# Editing a nanobody against a GFA family protein

The nanobody covers a patch of strands and neighbouring loops on a GFA family protein from Cellvibrionales, where hydrophobic side chains lie among charged residues and exposed backbone.

Target sequence, possibly a single domain: MTIRKGGCLCGQVKYFFHADKVDAVSCYCRDCQRATGSPLTTVVAVSADHLNVEGPTNTYSNKSASDRNVTRHFCPNCGSQLFTEAEMVPGVKFVKCSTLDHPSEAVTSANFWLSSAARWAPIDEKIACFDENPDG

Starting nanobody: QVQLVESGGGLVQPRGSLRLSCAASGFTKSIYLMSWYRQAPGKEREMVSTISRRGGNINYSDSVKGRFTISRDNAKNTVYLHMNSLKPEDTAVYYCNALPPASAPWGQGTQVTVSS

Predicted complex (target, then binder):
């Protein structure tokens, strides 16, 4: 199992977990856009008990479209978002792949919520593109 | 509409084996994360195992690591939990989960009972 490390912009928060691969997905939903200030976010699912986090984090929670809490964890000093928890998937943390020390190790296998993407958002057409909108 | 249907539970003796299945129906699109949870009487639902879309990220709780194996068949939208070396403390209702969509309701679960 390969050790994967990351942290916030200012360096006060660091994390690590073990994974042979960083099998990731990108989300273009509006909440992800607003939360990150980016057209998308790319995440990898990690067991909450096996994500080791050092340093102070603050949280922000809101209800998703399914009326369930999503809690975003960020560095209080620099604002970097590091991982997210979803009430729907307890015991799992979704690590923001852009905060990994080696973000190119992440391999995205799908793009979700493309119906919500900004017209200027970059989309990698070599990756399976799914319009994973529950309404259609 | 998305549905999750768990099956394969039953009564088994200690050190026995079971294979649980969970079929996701109503999907025409990809599922990123499929997961198994369990809930014993009087306890909170806890994560047992997760598997990412291509199987590159597999997680196990410490209580099952080395005894349980998760796998998935993306063509069938089905996740499996192969349980070996079962112990009485594994007795619980087992539920599966899929993401996306985050709105998928929990199914009825499948009961696993390991005799003492």
């Amino acid at each position: 199992m390969t050790i994967r490390k990351g942290g916030c912009l200012c360096g006060q928060v660091k994390y690590f977990f073990h994974a042979d691969k960083v099998d990731a997905v990108s989300c273009y939903c509006r909440d992800c856009q607003r939360a990150t200030g980016s057209p998308l976010t790319t995440v990898v699912a990690v067991s909450a008990d096996h994500l080791n986090v050092e340093g102070p984090t603050n949280t922000y929670s809101n209800k998703s479209a399914s009326d369930r809490n999503v809690t975003r964890h960020f560095c209080p000093n620099c604002g970097s978002q590091l991982f997210t928890e979803a009430e729907m998937v307890p015991g799992v943390k979704f690590v923001k792949c852009s905060t990994l020390d080696h973000p190119s190790e992440a391999v995205t296998s799908a793009n979700f919520w493309l119906s919500s993407a900004a017209r200027w958002a970059p989309i990698d057409e070599k990756i399976a593109c799914f319009d994973e909108n529950p309404d259609g | 509409q998305v549905q999750l249907v768990e099956s394969g539970g039953g009564l088994v003796q200690p050190r026995g084996s079971l294979r649980l299945s969970c079929a996701a129906s109503g999907f025409t699109k990809s599922i990123y994360l499929m997961s198994w949870y369990r809930q014993a009487p009087g306890k909170e639902r806890e994560m047992v195992s997760t598997i990412s879309r291509r199987g590159g990220n597999i997680n196990y709780s410490d209580s099952v690591k080395g005894r349980f194996t998760i796998s998935r068949d993306n063509a069938k939208n089905t996740v499996y939990l192969h349980m070996n070396s079962l112990k009485p403390e594994d007795t619980a209702v087992y539920y599966c989960n899929a993401l996306p969509p985050a709105s998928a309701p929990w199914g009825q679960g499948t009961q696993v009972t390991v005799s003492s």

Nothing here is measured: the structures and all effects on binding come from computation. Numbering runs sequentially along each chain, without an antibody scheme. Every edit is to the nanobody, and each mutant is built on and compared with the reference, the best design so far.

## R54Q

Problem: In CDR2, R54 forms a salt bridge with target D23 and also contacts V107 and S109. How much does its charge matter?

Solution: Predicted binding hardly moves, so the reference stays. Q54 gives up the salt bridge and V107 but keeps a backbone hydrogen bond to target D23, and the nanobody's G55 adds another. Backbone bonding may make up for the charge.

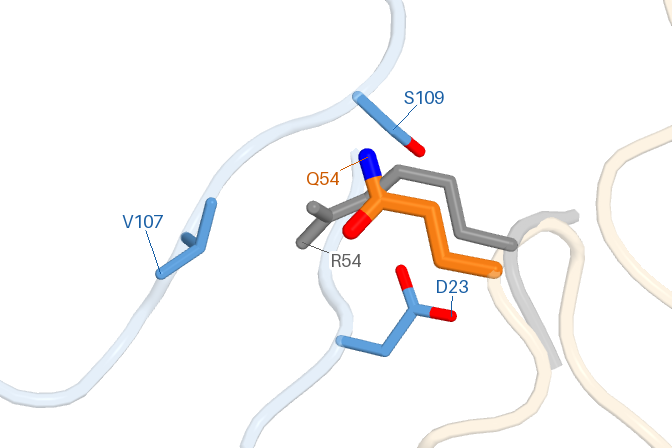
R54Q beside target D23, V107 and S109, with the old side chain gray, the new one orange and target residues blue. Throughout, dashed lines are the polar contacts of just the one model drawn; the text goes by what most predictions agree on, which may be fewer bonds.

## K29F, N57P, L99F and A102S

Problem: K29 in CDR1 and N57 in CDR2 hydrogen-bond to target backbone. In CDR3, L99 lies against target V89 and F94, and A102 against M88. What happens when all four change?

Solution: The set is predicted to diminish binding sharply and is dropped. No reliable pose emerges. Proline cannot donate asparagine's hydrogen bonds, but no single edit can be blamed.

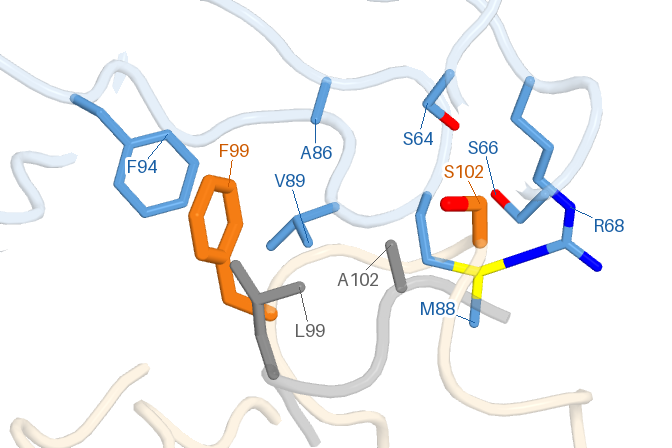
L99F and A102S overlaid on the earlier pose, near target M88, V89 and F94.

## G56K

Problem: G56 in CDR2 only grazes target K21 and D23. What would a lysine do here?

Solution: This edit alone is predicted to diminish binding greatly, leaving the pose uncertain. The loop may need glycine's flexibility or small size.

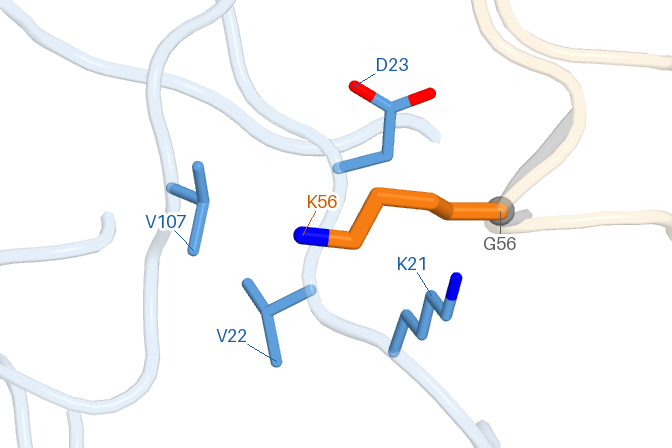
G56K overlaid on the earlier pose, near target K21, V22 and D23.

## S30V, R53Q, G56R and P100L

Problem: S30 in CDR1 and R53 in CDR2 touch target F130, and R53 bonds to the S109 backbone. G56 skims the target, while P100 in CDR3 rests on its F112. How do these replacements fare?

Solution: A steep loss of binding is predicted, with no dependable placement. Losing G56 is again a suspect, though the other edits may contribute.

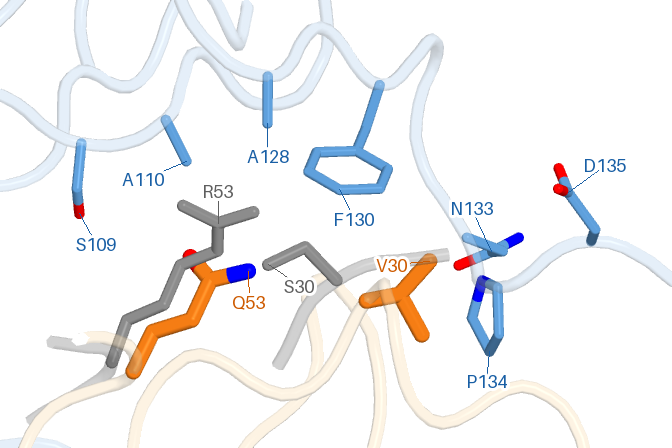
R53Q and S30V near target S109, F130 and P134.

## Y32R, S52A and N57G

Problem: Y32 in CDR1 bonds to the backbone of target D23 and A45 and covers A24, V25 and F112. S52 and N57 in CDR2 also bond to D23. What follows from exchanging these side chains?

Solution: The edits are predicted to diminish binding severely, and the model cannot settle on a pose. Removing an aromatic ring along with several partners of target D23 probably costs too much.

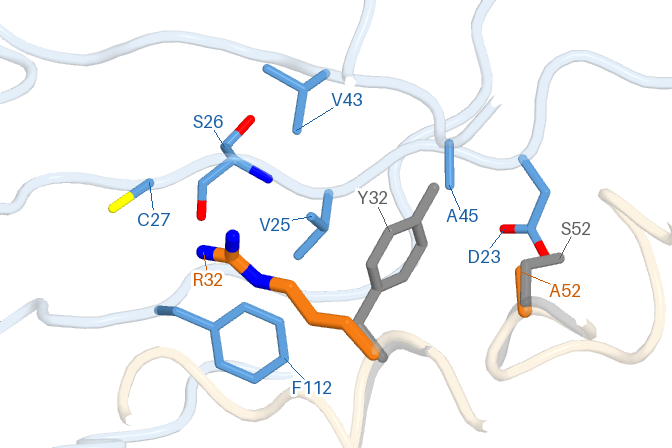
Y32R and S52A overlaid on the earlier pose, near target D23, V25 and A45.

## K29P

Problem: K29 bonds to the backbone of target D131 and N133 and leans on E132. How does proline suit this part of CDR1?

Solution: Predicted binding falls heavily, and the arrangement becomes unclear. Proline restricts the backbone and may distort the loop that carries the nanobody's Y32.

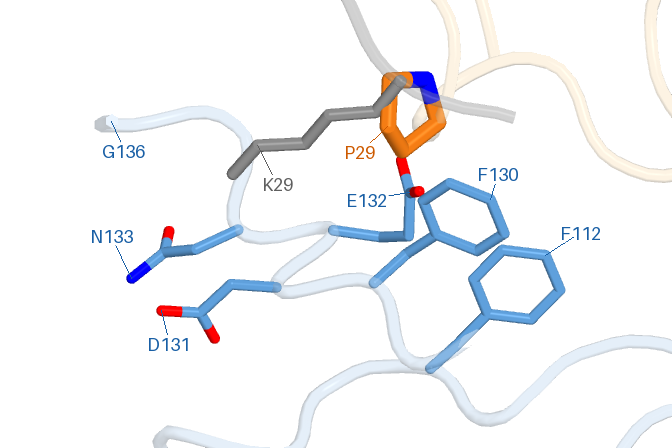
K29P overlaid on the earlier pose, near target D131, E132 and N133.

## S30V, Y32V, G56T and A102W

Problem: S30 meets target F130, Y32 covers V25 and A45, G56 brushes K21, and A102 touches M88. What does redistributing bulk across the three CDRs do?

Solution: It is predicted to diminish binding markedly, without a trustworthy pose. Valine lacks tyrosine's reach and hydroxyl, and G56 is lost too, but these effects cannot be separated.

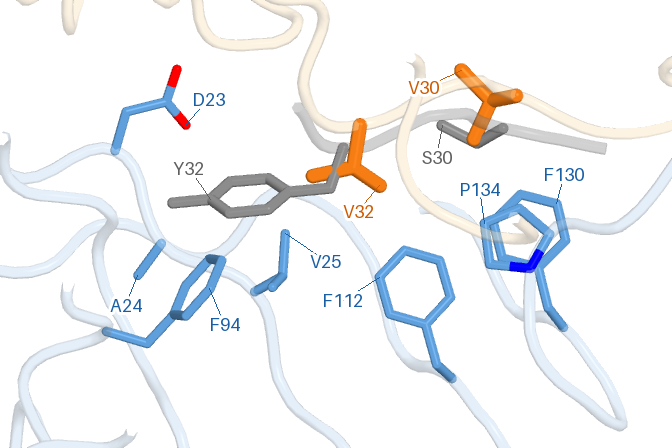
Y32V and S30V near target D23, V25, F112 and F130.

## K29R

Problem: K29 reaches target D131, E132 and N133. Does arginine behave differently?

Solution: Binding is predicted to stay about level, and the reference stands. R29 trades those contacts for packing on target F130, while the nanobody's N59 and W106 gain contacts with target V46 and P90. Lysine's particular bonds seem dispensable, which supports a backbone explanation for K29P.

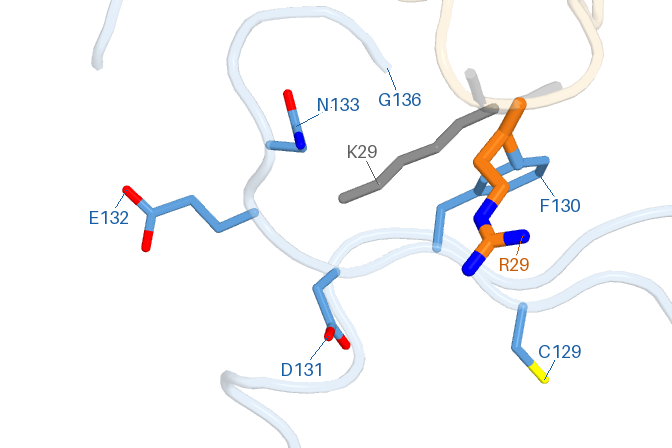
K29R near target F130, D131, E132 and N133.

## S103I

Problem: S103 in CDR3 makes only glancing contact with target S66. What does a branched hydrophobic residue bring?

Solution: The edit is predicted to diminish binding and is discarded. I103 merely brushes target D135 and G136, while CDR1 loses packing on target E132, F130 and F112. Isoleucine apparently finds no hydrophobic partner and may shift the fit.

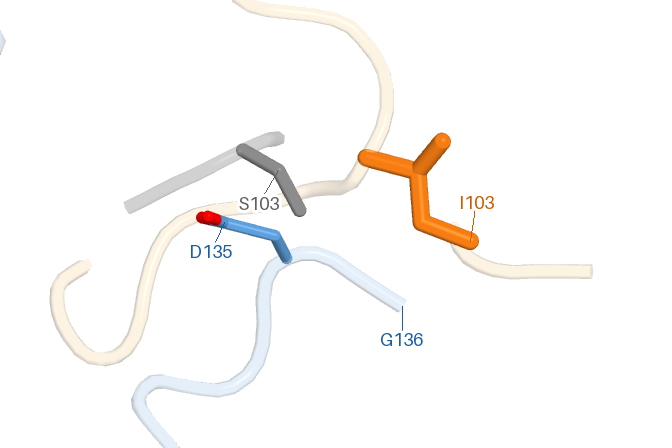
S103I near target D135 and G136, with the old nanobody overlaid on the new pose.

## N57D

Problem: N57 bonds to the backbone of target K21 and D23 and packs against D23. What changes with a similarly sized acid?

Solution: Weaker binding is predicted, so N57 stays. D57 retains only the bond to the target D23 backbone. A carboxylate lacks the amide's hydrogen-bond donor and may be repelled by D23.

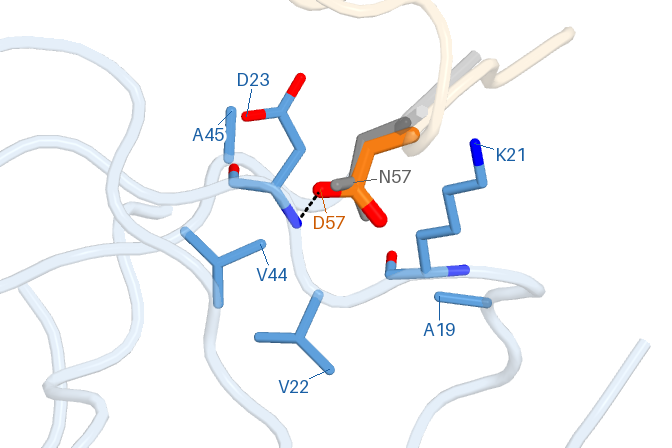
N57D near target K21, V22 and D23.

## K29R, R54K and P100Y

Problem: K29 contacts target D131 to N133, R54 pairs with D23, and P100 sits on F112. What comes of two charge-preserving swaps and a new aromatic ring?

Solution: Together they are predicted to diminish binding drastically, with no credible pose. K29R alone is neutral and position 54 accepts glutamine, so suspicion falls on P100Y, although it is never isolated.

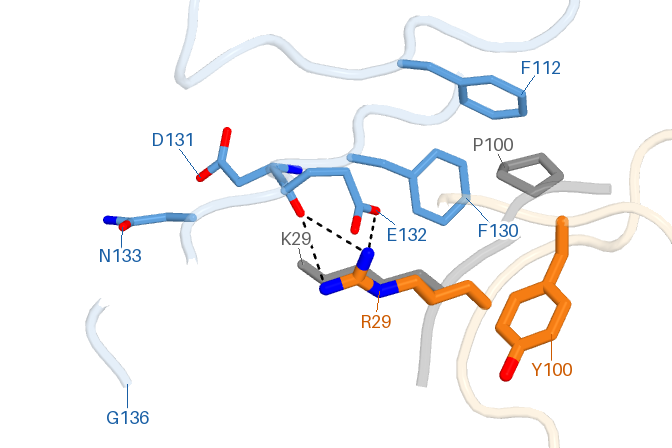
K29R and P100Y near target F112, F130 and E132.

## L99F

Problem: L99 packs against target V89 and F94. How does phenylalanine compare?

Solution: L99F is predicted to boost binding, and this mutant becomes the reference. F99 keeps both partners, and the nanobody's P101 now touches target M88. The larger ring probably fills this hydrophobic patch better. The earlier loss with L99F therefore likely arises from its companion edits or their combination.

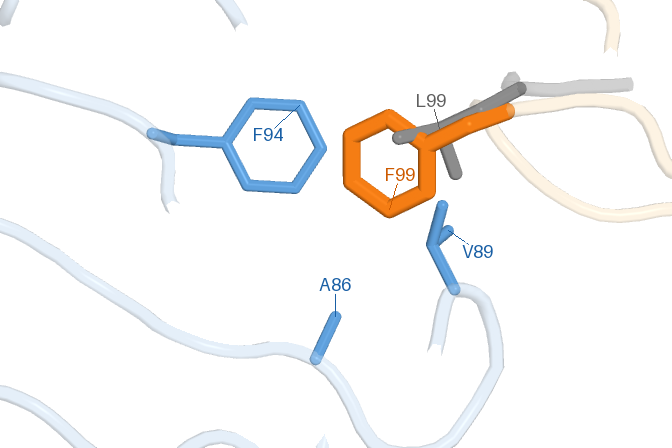
L99F near target A86, V89 and F94.

## S30A, Y32R, S35T and S52Y

Problem: S30 touches target F130, Y32 spans V25, A45, F94 and F112, and S52 bonds to D23. S35 in CDR1 has no lasting contact. How does this combination fare?

Solution: Predicted binding drops far below the reference, and the pose is unresolved. Arginine may suit Y32's hydrophobic surroundings poorly, and tyrosine may crowd position 52. Neither is tested alone.

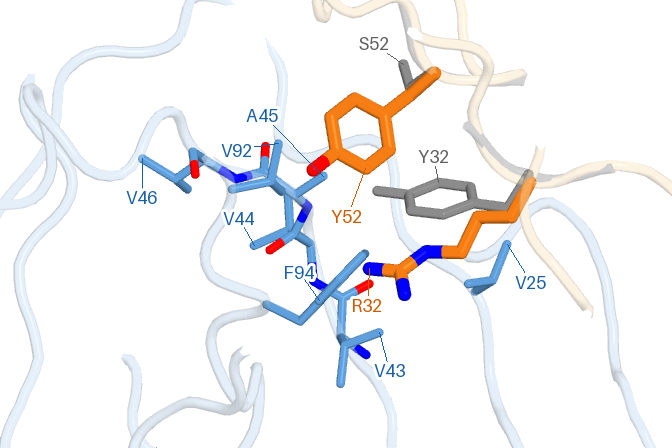
Y32R and S52Y overlaid on the earlier pose, near target V25, A45 and F94.

## F27Y, S52T and N59D

Problem: F27 in CDR1 has no persistent target contact. In CDR2, S52 bonds to target D23 and N59 to the S47 backbone. What do three conservative edits do?

Solution: The trio is predicted to boost binding and joins L99F in the reference. Y27 stays off the target, T52 keeps the D23 bond, and D59 adds packing and a hydrogen bond with target H50. The nanobody's G56 gains a backbone bond to target K21, while N57 loses its bonds to K21 and D23. Pairing an acid with histidine is a plausible cause, but the credit is shared.

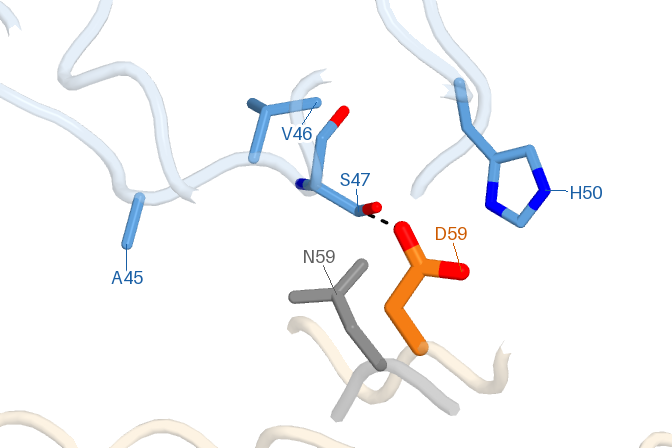
N59D near target V46, S47 and H50.

## S103D

Problem: In the current reference, the S103 backbone bonds to target R68. What does a negative charge do here?

Solution: Predicted binding is essentially unchanged, and the edit is set aside. D103 loses that bond and just skims target S66. This peripheral position seems to accept a small polar residue more readily than isoleucine.

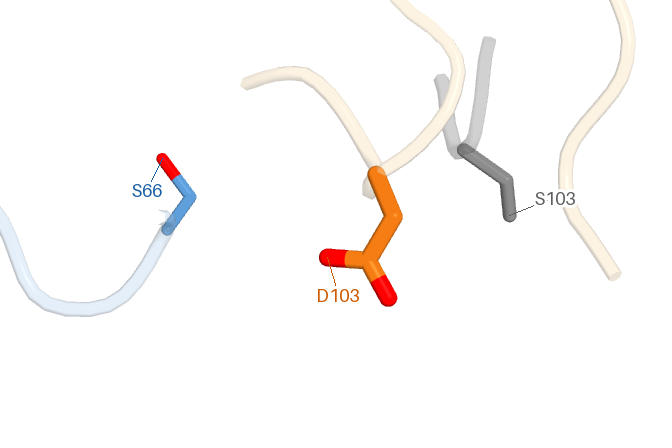
S103D near target S66.

## T28V, R53E, R54Q and S103D

Problem: T28 in CDR1 makes no regular contact, and R53 now only grazes target D23 and S109. R54 packs on both and bonds to D23 through its backbone, while S103 bonds to target R68. What follows from these edits, which make the nanobody more negative?

Solution: They are predicted to boost binding, and all four are kept. V28 brushes target P134, E53 brushes S109, and Q54 packs on D23 and S109. D103 sits near the like charge of target D135. The edited residues' contacts do not explain the gain. CDR2 may settle better, since N57 regains its bonds to target K21 and D23, and G56 adds one to D23.

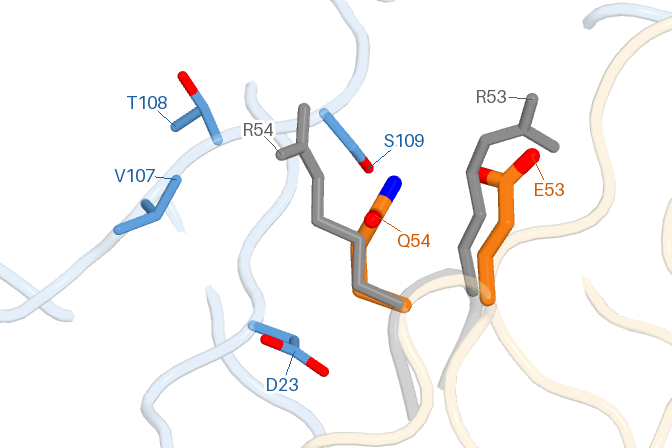
R54Q and R53E near target D23, V107 and S109.

## What this target wants

The best design carries F27Y, T28V, S52T, R53E, R54Q, N59D, L99F and S103D. Its modelled interface is confident, and it is predicted to bind far better than the start.

Final nanobody: QVQLVESGGGLVQPRGSLRLSCAASGYVKSIYLMSWYRQAPGKEREMVSTITEQGGNIDYSDSVKGRFTISRDNAKNTVYLHMNSLKPEDTAVYYCNAFPPADAPWGQGTQVTVSS

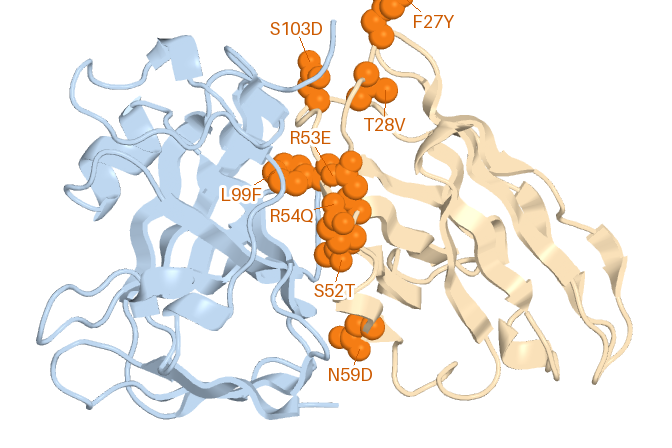
The final complex, with the target pale blue, the nanobody pale orange and side chains that differ from the start as orange spheres.

The predictions favor hydrophobic packing ringed by hydrogen bonds. Phenylalanine at nanobody position 99 suits target V89 and F94, the clearest gain from a single edit. Y32 supplies both a ring and a hydroxyl around target D23 to A45, and P100 rests on target F112. Every mutant replacing Y32 or P100 fares badly, though always alongside other edits. The unedited L33, Y37 and N97 contact target V92, P90 and M88, respectively.

Around target D23, the predictions favor neutral hydrogen-bonding groups: a small hydroxyl residue at nanobody position 52, glycine at 56 and asparagine at 57. A salt bridge from position 54 appears unnecessary. Aspartate at 59 seems to suit target H50, as does the framework's D62.

The predictions argue against proline at nanobody position 29, replacing G56, an acid at 57 and isoleucine at 103.